A nanobody against the anti-sigma F factor antagonist, swap by swap

The starting design is a nanobody that lays its CDR3 along the N-terminal strand of the anti-sigma F factor antagonist from Bacillales Family X. Incertae Sedis, with CDR2 against the neighbouring helix. All structures and binding outcomes here are predictions, with no affinity measurements behind them.

Target sequence: MFALETEKRDQVLIVRLSGELDHHTAPELRTALDRAIDGDGVRDIVLNLSALSFMDSSGIGVLLGRYKKVQSVGGRLVVCGLGPTVRRIFELAGLLKILTVAASEAEALDALGVA

Starting nanobody: QVQLQESGGGLVAAGGSLRLSCAASGNTSSIKTVGWYRQAPGKERELVASINSRWPTKYADSVKGRFTISRDNAKNTVYLAMASLKPEDTAVYYCAATRRNIIFLKGGPEKFFDYWGQGTQVTVSS

Structure prediction before any mutation:
Amino acid sequence: MFALETEKRDQVLIVRLSGELDHHTAPELRTALDRAIDGDGVRDIVLNLSALSFMDSSGIGVLLGRYKKVQSVGGRLVVCGLGPTVRRIFELAGLLKILTVAASEAEALDALGVA
Amino acid sequence: QVQLQESGGGLVAAGGSLRLSCAASGNTSSIKTVGWYRQAPGKERELVASINSRWPTKYADSVKGRFTISRDNAKNTVYLAMASLKPEDTAVYYCAATRRNIIFLKGGPEKFFDYWGQGTQVTVSS
């Protein structure tokens, strides 16, 4: 299964992913994230992966593409809630060197200057 | 604080049509996502369609092209129009709702829905 949940706080979009992010679900996720970023006065993203159980290279590509998209409009993307499986994937793919990681949504929002 | 009531079920011949209604009452303004589930005898409950004001409607592969979910906000009612019905569509159909702004890109576990109707039986005869 795969689900996308969003919550907007000022110019920050909180995005929560659940389930398995793979080549079957990655295209729809990309479209949904682009719609959310482009249409709603969004500058920054908090990406909560705490309920994500698996991610493959298709998913990595979607996340990196959205990181670059947010960066191109002067925004920031902060990831939180990395479980052991997804953290290992991030390590092997070198994402910890690229992406900002916080322990929780609260810490991510603090990093973005949002109460 | 939200109550859901399904209606429109019944017995129909294969190839026929039905329209289910899910009327919501109570604090309905906080509802973000509504789904139709079905449960056939001996099977798990499955999400067949969902509607959210922000996202395109979603359908299970088994019902795509035959079922249409729609919403009438003035009546606080969500509909499931079912066409070209098959015996395998026989099930109890449940309306479910959540305050979460969530969409299912694959599957649709029940745990994401807070409010449930009592169910309405749909029986498709061969």

Numbering is sequential along each chain, not an antibody scheme, and residues are the nanobody's unless marked as the target's. In CDR3, Asn101 pairs backbone to backbone with target Thr6, Ile103 with target Leu4, and both Leu105 and Lys106 with target Phe2. Arg100 makes a salt bridge with target Glu5. In CDR2, Trp55 rests on target Leu4, Ala32 and Arg35, while Arg54 and Lys58 form salt bridges with target Asp40 and Glu28, respectively. Each mutant is made from, and compared with, the parent sequence, meaning the best design so far.

1. Leu105Trp + Gly107Ile makes the modelled interaction much weaker. In the parent sequence, Leu105 sits among target Phe2, Glu28 and Leu29, and Gly107 only grazes target Met1. The mutant cannot be placed reliably. An indole may be too large for the space between strand and helix, or the loop may need glycine's flexibility.

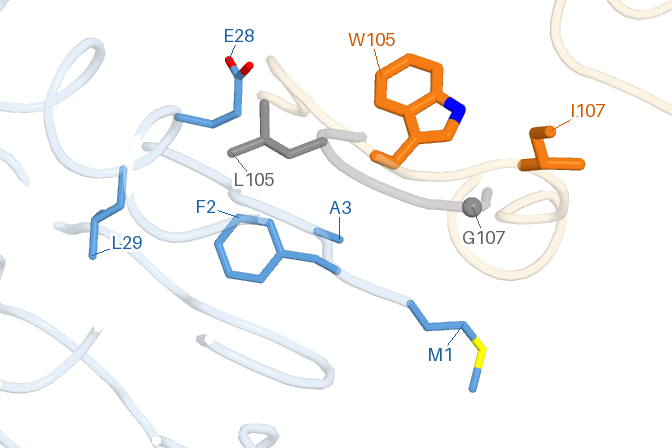
Leu105Trp + Gly107Ile near target Met1, Phe2, Glu28 and Leu29, with old side chains gray, new ones orange and target residues blue. Each close-up shows one of several predicted models, with close polar atoms joined by dashes; the description keeps to bonds found in a majority of the models.

2. With Val34Thr + Arg54Ile + Leu105Ile, the modelled interaction gets stronger, and this becomes the parent sequence. Ile105 keeps leucine's contacts and adds target Thr25, so its branching may fit the helix better. Position 54 trades its salt bridge to target Asp40 for a hydrogen bond from its backbone to target Arg35. Residue 34, in CDR1, has no lasting contact either way. No single swap can be credited.

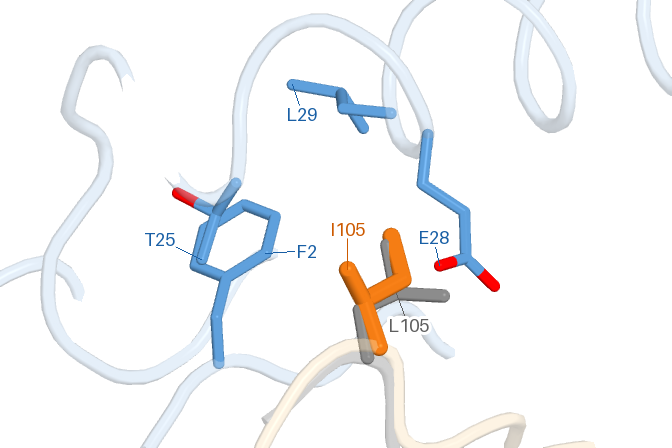
Leu105Ile among target Phe2, Thr25, Glu28 and Leu29.

3. Pro56Phe + Arg100Lys + Ile103Val weakens the modelled interaction. Phe56 still touches target Arg35, and Val103 keeps its hold on target Leu4. Lys100 lies against target Glu5 but loses the salt bridge, perhaps because it lacks the reach of arginine's guanidinium. The bond from Ile54 to target Arg35 also disappears.

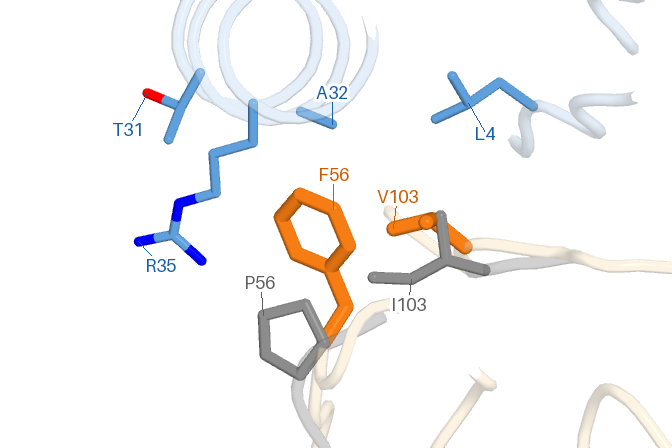
Ile103Val and Pro56Phe beside target Leu4, Ala32 and Arg35.

4. After Asn101His + Ile103Asp, the modelled interaction is far weaker, with no dependable binding position. Both original residues pair with the target strand, at its Thr6 and Leu4. Aspartate is a poor strand former and would put a charge against that leucine, a plausible cause, although the histidine may contribute.

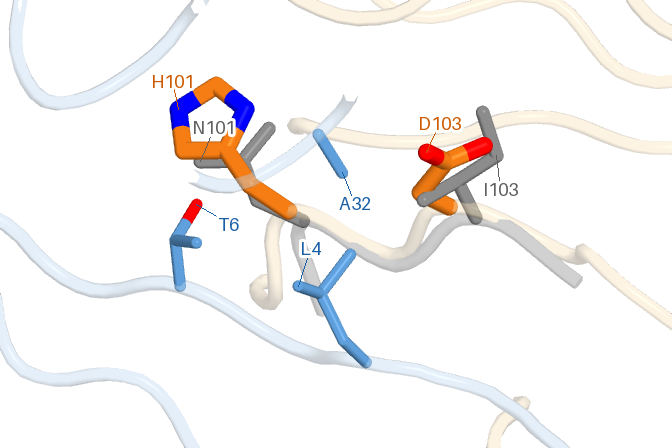
Asn101His + Ile103Asp alongside target Leu4, Thr6 and Ala32.

5. Pro56Thr + Arg100Ser gives a much weaker modelled interaction and an uncertain placement. In the parent sequence, Pro56 leans on target Arg35 and Arg100 pairs with target Glu5. Short, neutral serine cannot replace that salt bridge, and losing proline may loosen CDR2.

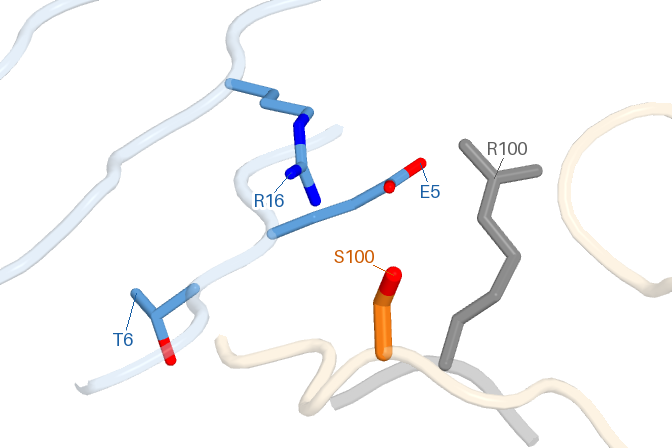
Arg100Ser near target Glu5, Thr6 and Arg16.

6. With Trp55Ser + Ile105His, the modelled interaction weakens sharply, and no trustworthy complex emerges. Trp55 normally spans target Leu4, Thr6, Ala32 and Arg35, a surface serine cannot cover. Histidine meanwhile brings a polar ring to the spot beside target Phe2 and Leu29, so two hydrophobic anchors probably suffer together.

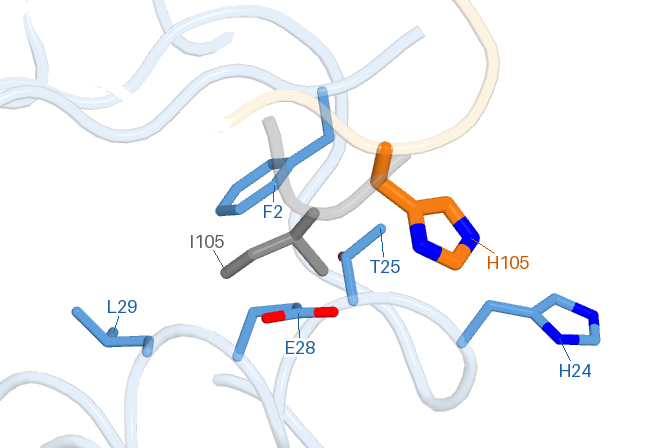
Ile105His among target Phe2, Thr25, Glu28 and Leu29.

7. Ile105Leu + Lys106Ser + Lys111Ser leaves the modelled interaction weaker. The backbone bonds to target Phe2 survive, and Ser106 touches target Met1 and Phe2, but neither 105 nor 106 now reaches target Thr25. Residue 111 has no regular contact in either form. Alongside mutant 2, this suggests that covering target Thr25 is useful.

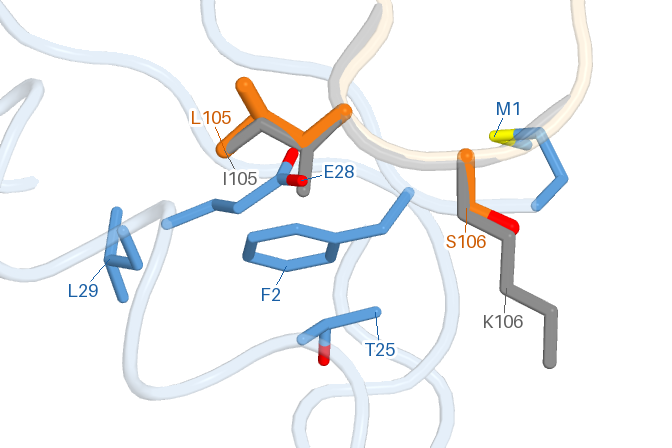
Ile105Leu and Lys106Ser beside target Met1, Phe2 and Thr25.

8. For Trp55Lys + Ile103Leu + Phe112Val, the modelled interaction gets much weaker, and the nanobody finds no convincing position. Phe112 only brushes target Met1 and Ser18 in the parent sequence, and leucine is a conservative replacement beside target Leu4. Exchanging the broad ring of Trp55 for a flexible, charged chain is the likeliest cause.

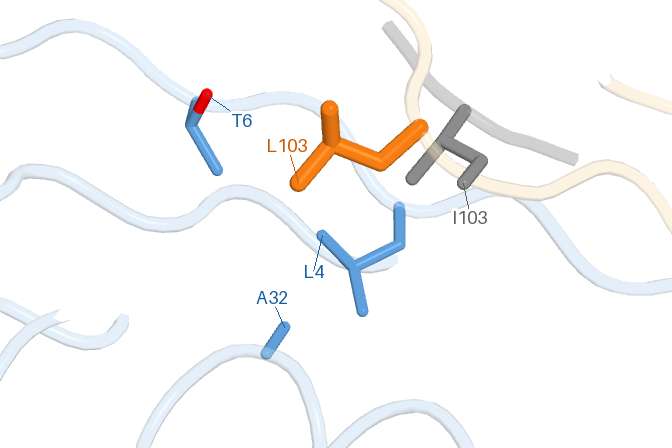
Ile103Leu near target Leu4, Thr6 and Ala32.

9. Ile103Leu + Glu110Ala strengthens the modelled interaction, and both swaps carry forward. Leu103 makes the same backbone bond and side-chain contact with target Leu4 as isoleucine, and residue 110 has no steady partner before or after. Trp55 even loses touch with target Arg35, and Ile102 with target Ala3, so the contacts don't explain the gain. The result does suggest that leucine is not the problem in mutant 8.

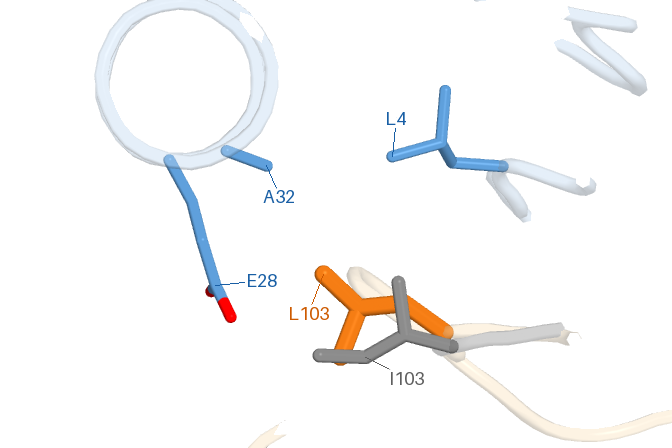
Ile103Leu near target Leu4, Glu28 and Ala32.

10. Ile54Glu + Thr57Pro yields a stronger modelled interaction and a new parent sequence. Glu54 keeps the backbone bond to target Arg35, and residue 57 still makes no lasting contact. The changes lie elsewhere: Trp55 gains a hydrogen bond to the backbone of target Ala32, Asn101 gains one to target Thr6, and Lys58 settles against target Glu28. Leu103 and Phe104 lose their packing against target Leu4 and Ala3, respectively. Proline may steady CDR2, and glutamate may suit the nearby positive charge.

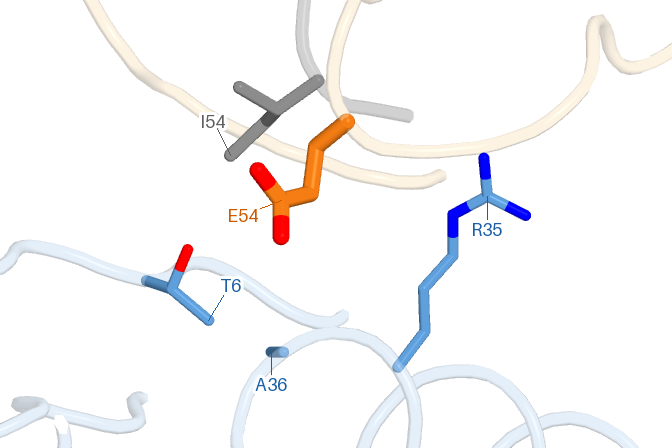
Ile54Glu beside target Thr6, Arg35 and Ala36.

11. With Trp55Leu + Leu103Met, the modelled interaction becomes far weaker. Met103 preserves the strand pairing, but Leu55 merely skims target Leu4 and Thr6 and lets go of the helix. Glu54 also loses its bond to target Arg35. Leucine has neither the indole's area nor its hydrogen-bond donor, so hydrophobicity alone seems insufficient at 55.

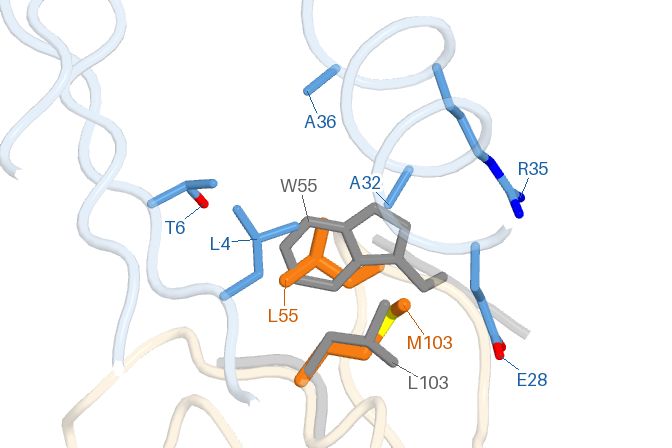
Trp55Leu + Leu103Met facing target Leu4, Thr6, Ala32 and Arg35.

12. Pro56Leu + Ile102Ser + Ile105Val greatly weakens the modelled interaction, leaving no reliable arrangement to inspect. In the parent sequence, Ile102 covers target Ala3 and Glu5, Ile105 sits between strand and helix, and Pro56 hardly meets target Arg35. Shrinking both isoleucines probably removes useful nonpolar surface, though the proline may matter for loop shape.

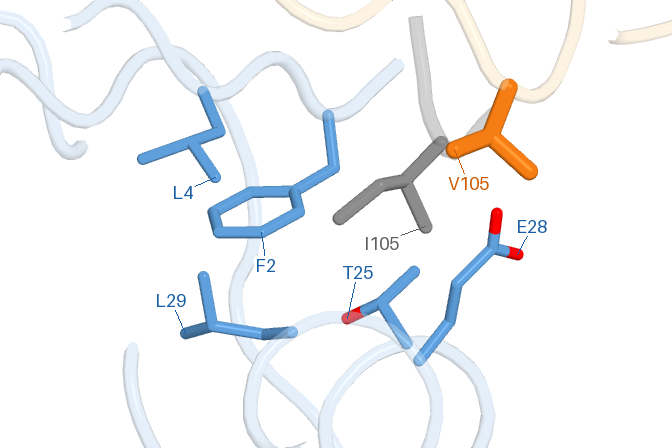
Ile105Val, overlaid on the parent sequence's pose, with target Phe2, Thr25, Glu28 and Leu29.

13. Trp55Gln + Lys106Trp makes the modelled interaction much weaker. Gln55 hydrogen-bonds to target Arg35 but supplies none of tryptophan's packing. Trp106 keeps the backbone bond to target Phe2 while leaving target Met1 and Thr25 for target His24. Glu54, Lys58 and Ile102 lose contacts too, and the new ones apparently cannot compensate.

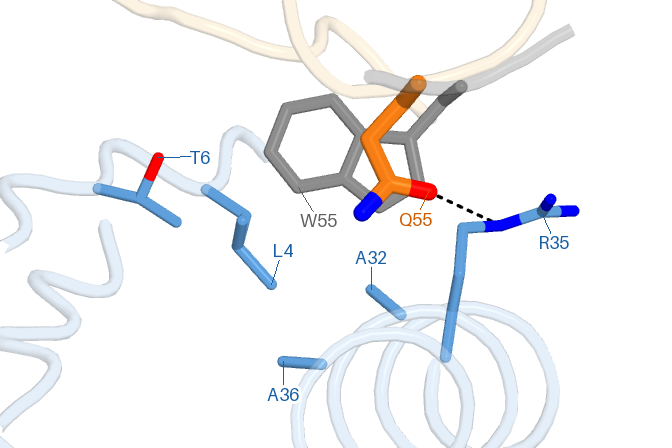
Trp55Gln facing target Leu4, Thr6, Ala32 and Arg35.

14. After Leu103Glu + Phe112Met, the modelled interaction is far weaker. Glu103 gains a salt bridge with target Arg35, and Met112 touches target Ala3 as well as target Met1. However, Glu54 loses its bond to that same arginine, and Trp55 parts from target Ala32. The new salt bridge may come at the expense of CDR2's grip on the helix.

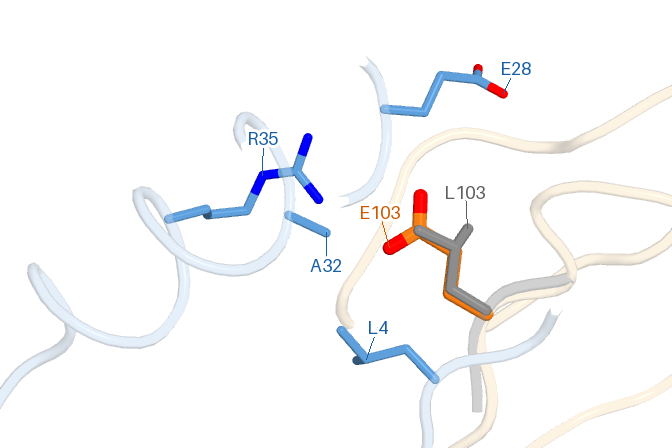
Leu103Glu near target Leu4, Glu28, Ala32 and Arg35.

15. Leu103Phe + Lys106Ile produces a much weaker modelled interaction. Ile106 retains lysine's contacts, Phe103 reaches target Ala32, Phe104 regains target Ala3, and Lys58 stops packing against target Glu28. Such modest changes don't readily explain so large a drop. Crowding by the ring and the lost charge at 106 are both possibilities.

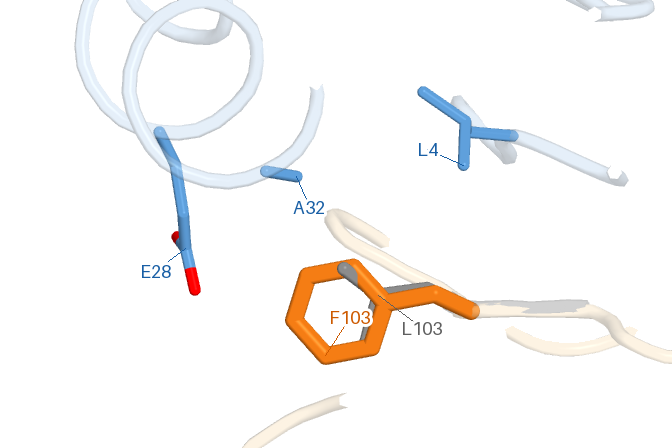
Leu103Phe beside target Leu4, Glu28 and Ala32.

16. With Glu54Lys + Lys58Asn + Leu103Trp, the modelled interaction weakens greatly. Lys54 and Asn58 hold no steady contacts, removing the bond to target Arg35 and the salt bridge with target Glu28. Trp103 reaches target Ala32 while Trp55 loses its hydrogen bond there, hinting that the rings compete for room. Ile105 also slips off target Leu29, and Lys106 off target Met1.

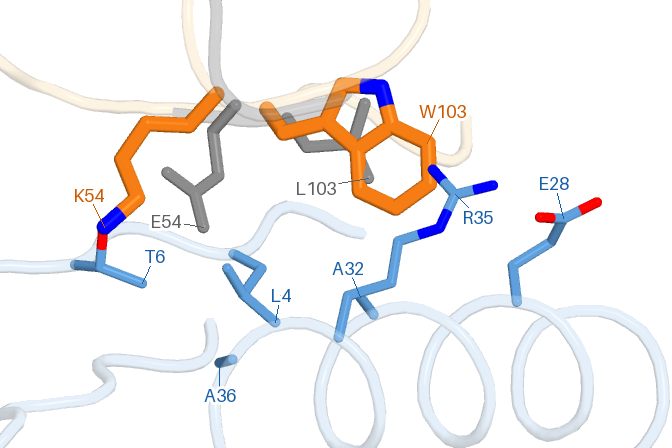
Leu103Trp and Glu54Lys near target Leu4, Glu28, Ala32 and Arg35.

17. Thr28Val + Glu54Gly leaves the modelled interaction about unchanged, so the parent sequence stays. The nanobody's residue 28, in CDR1, has no lasting contact either way, and a few packing contacts shift elsewhere. Gly54 still makes the backbone bond to target Arg35, which suggests that the glutamate side chain is dispensable.

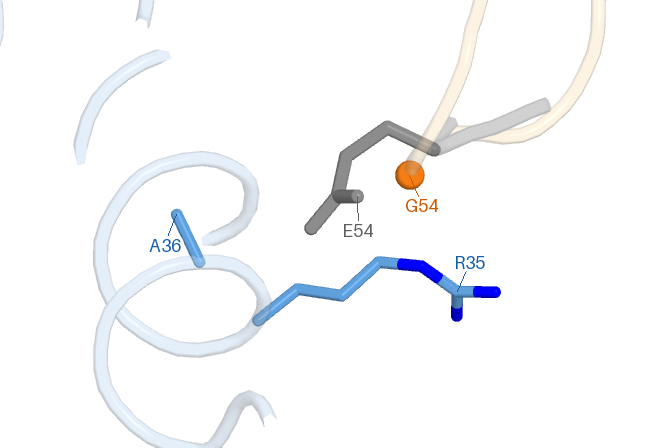
Glu54Gly beside target Arg35 and Ala36.

The best design overall is mutant 10, which differs from the start by Val34Thr + Arg54Glu + Thr57Pro + Ile103Leu + Leu105Ile + Glu110Ala. Its modelled interaction is much stronger than the starting design's, and its interface is predicted with confidence.

Final nanobody: QVQLQESGGGLVAAGGSLRLSCAASGNTSSIKTTGWYRQAPGKERELVASINSEWPPKYADSVKGRFTISRDNAKNTVYLAMASLKPEDTAVYYCAATRRNILFIKGGPAKFFDYWGQGTQVTVSS

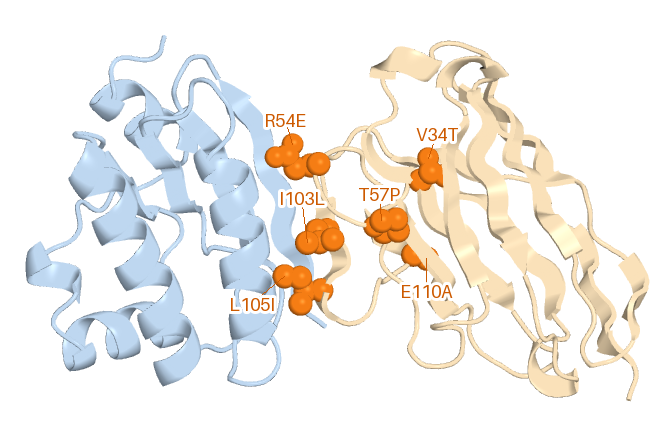
The whole final complex, with the target pale blue, the nanobody pale orange and side chains that differ from the start as orange spheres.

So what does this target want? Every mutant combines swaps, so preferences at single positions are inferences. The predictions favor a CDR3 whose backbone pairs with target Phe2, Leu4 and Thr6 through positions 101, 103, 105 and 106, with medium aliphatic side chains along it: isoleucine at 102, leucine at 103 and isoleucine at 105. Ile105 and Lys106 both reach target Thr25. In CDR2 they favor tryptophan at 55, bridging strand and helix, followed by two prolines. Arg100 and Lys58 supply the salt bridges to target Glu5 and Glu28. Position 54 seems to work through its backbone, which bonds to target Arg35 with isoleucine, glutamate or glycine, but not in the designs carrying arginine or lysine.

The predictions disfavor replacing Trp55, putting acidic or aromatic residues at 103, putting rings at 105, shrinking the CDR3 isoleucines and giving up either remaining salt bridge. They also argue against adding a contact that disturbs CDR2's hold on target Ala32 and Arg35.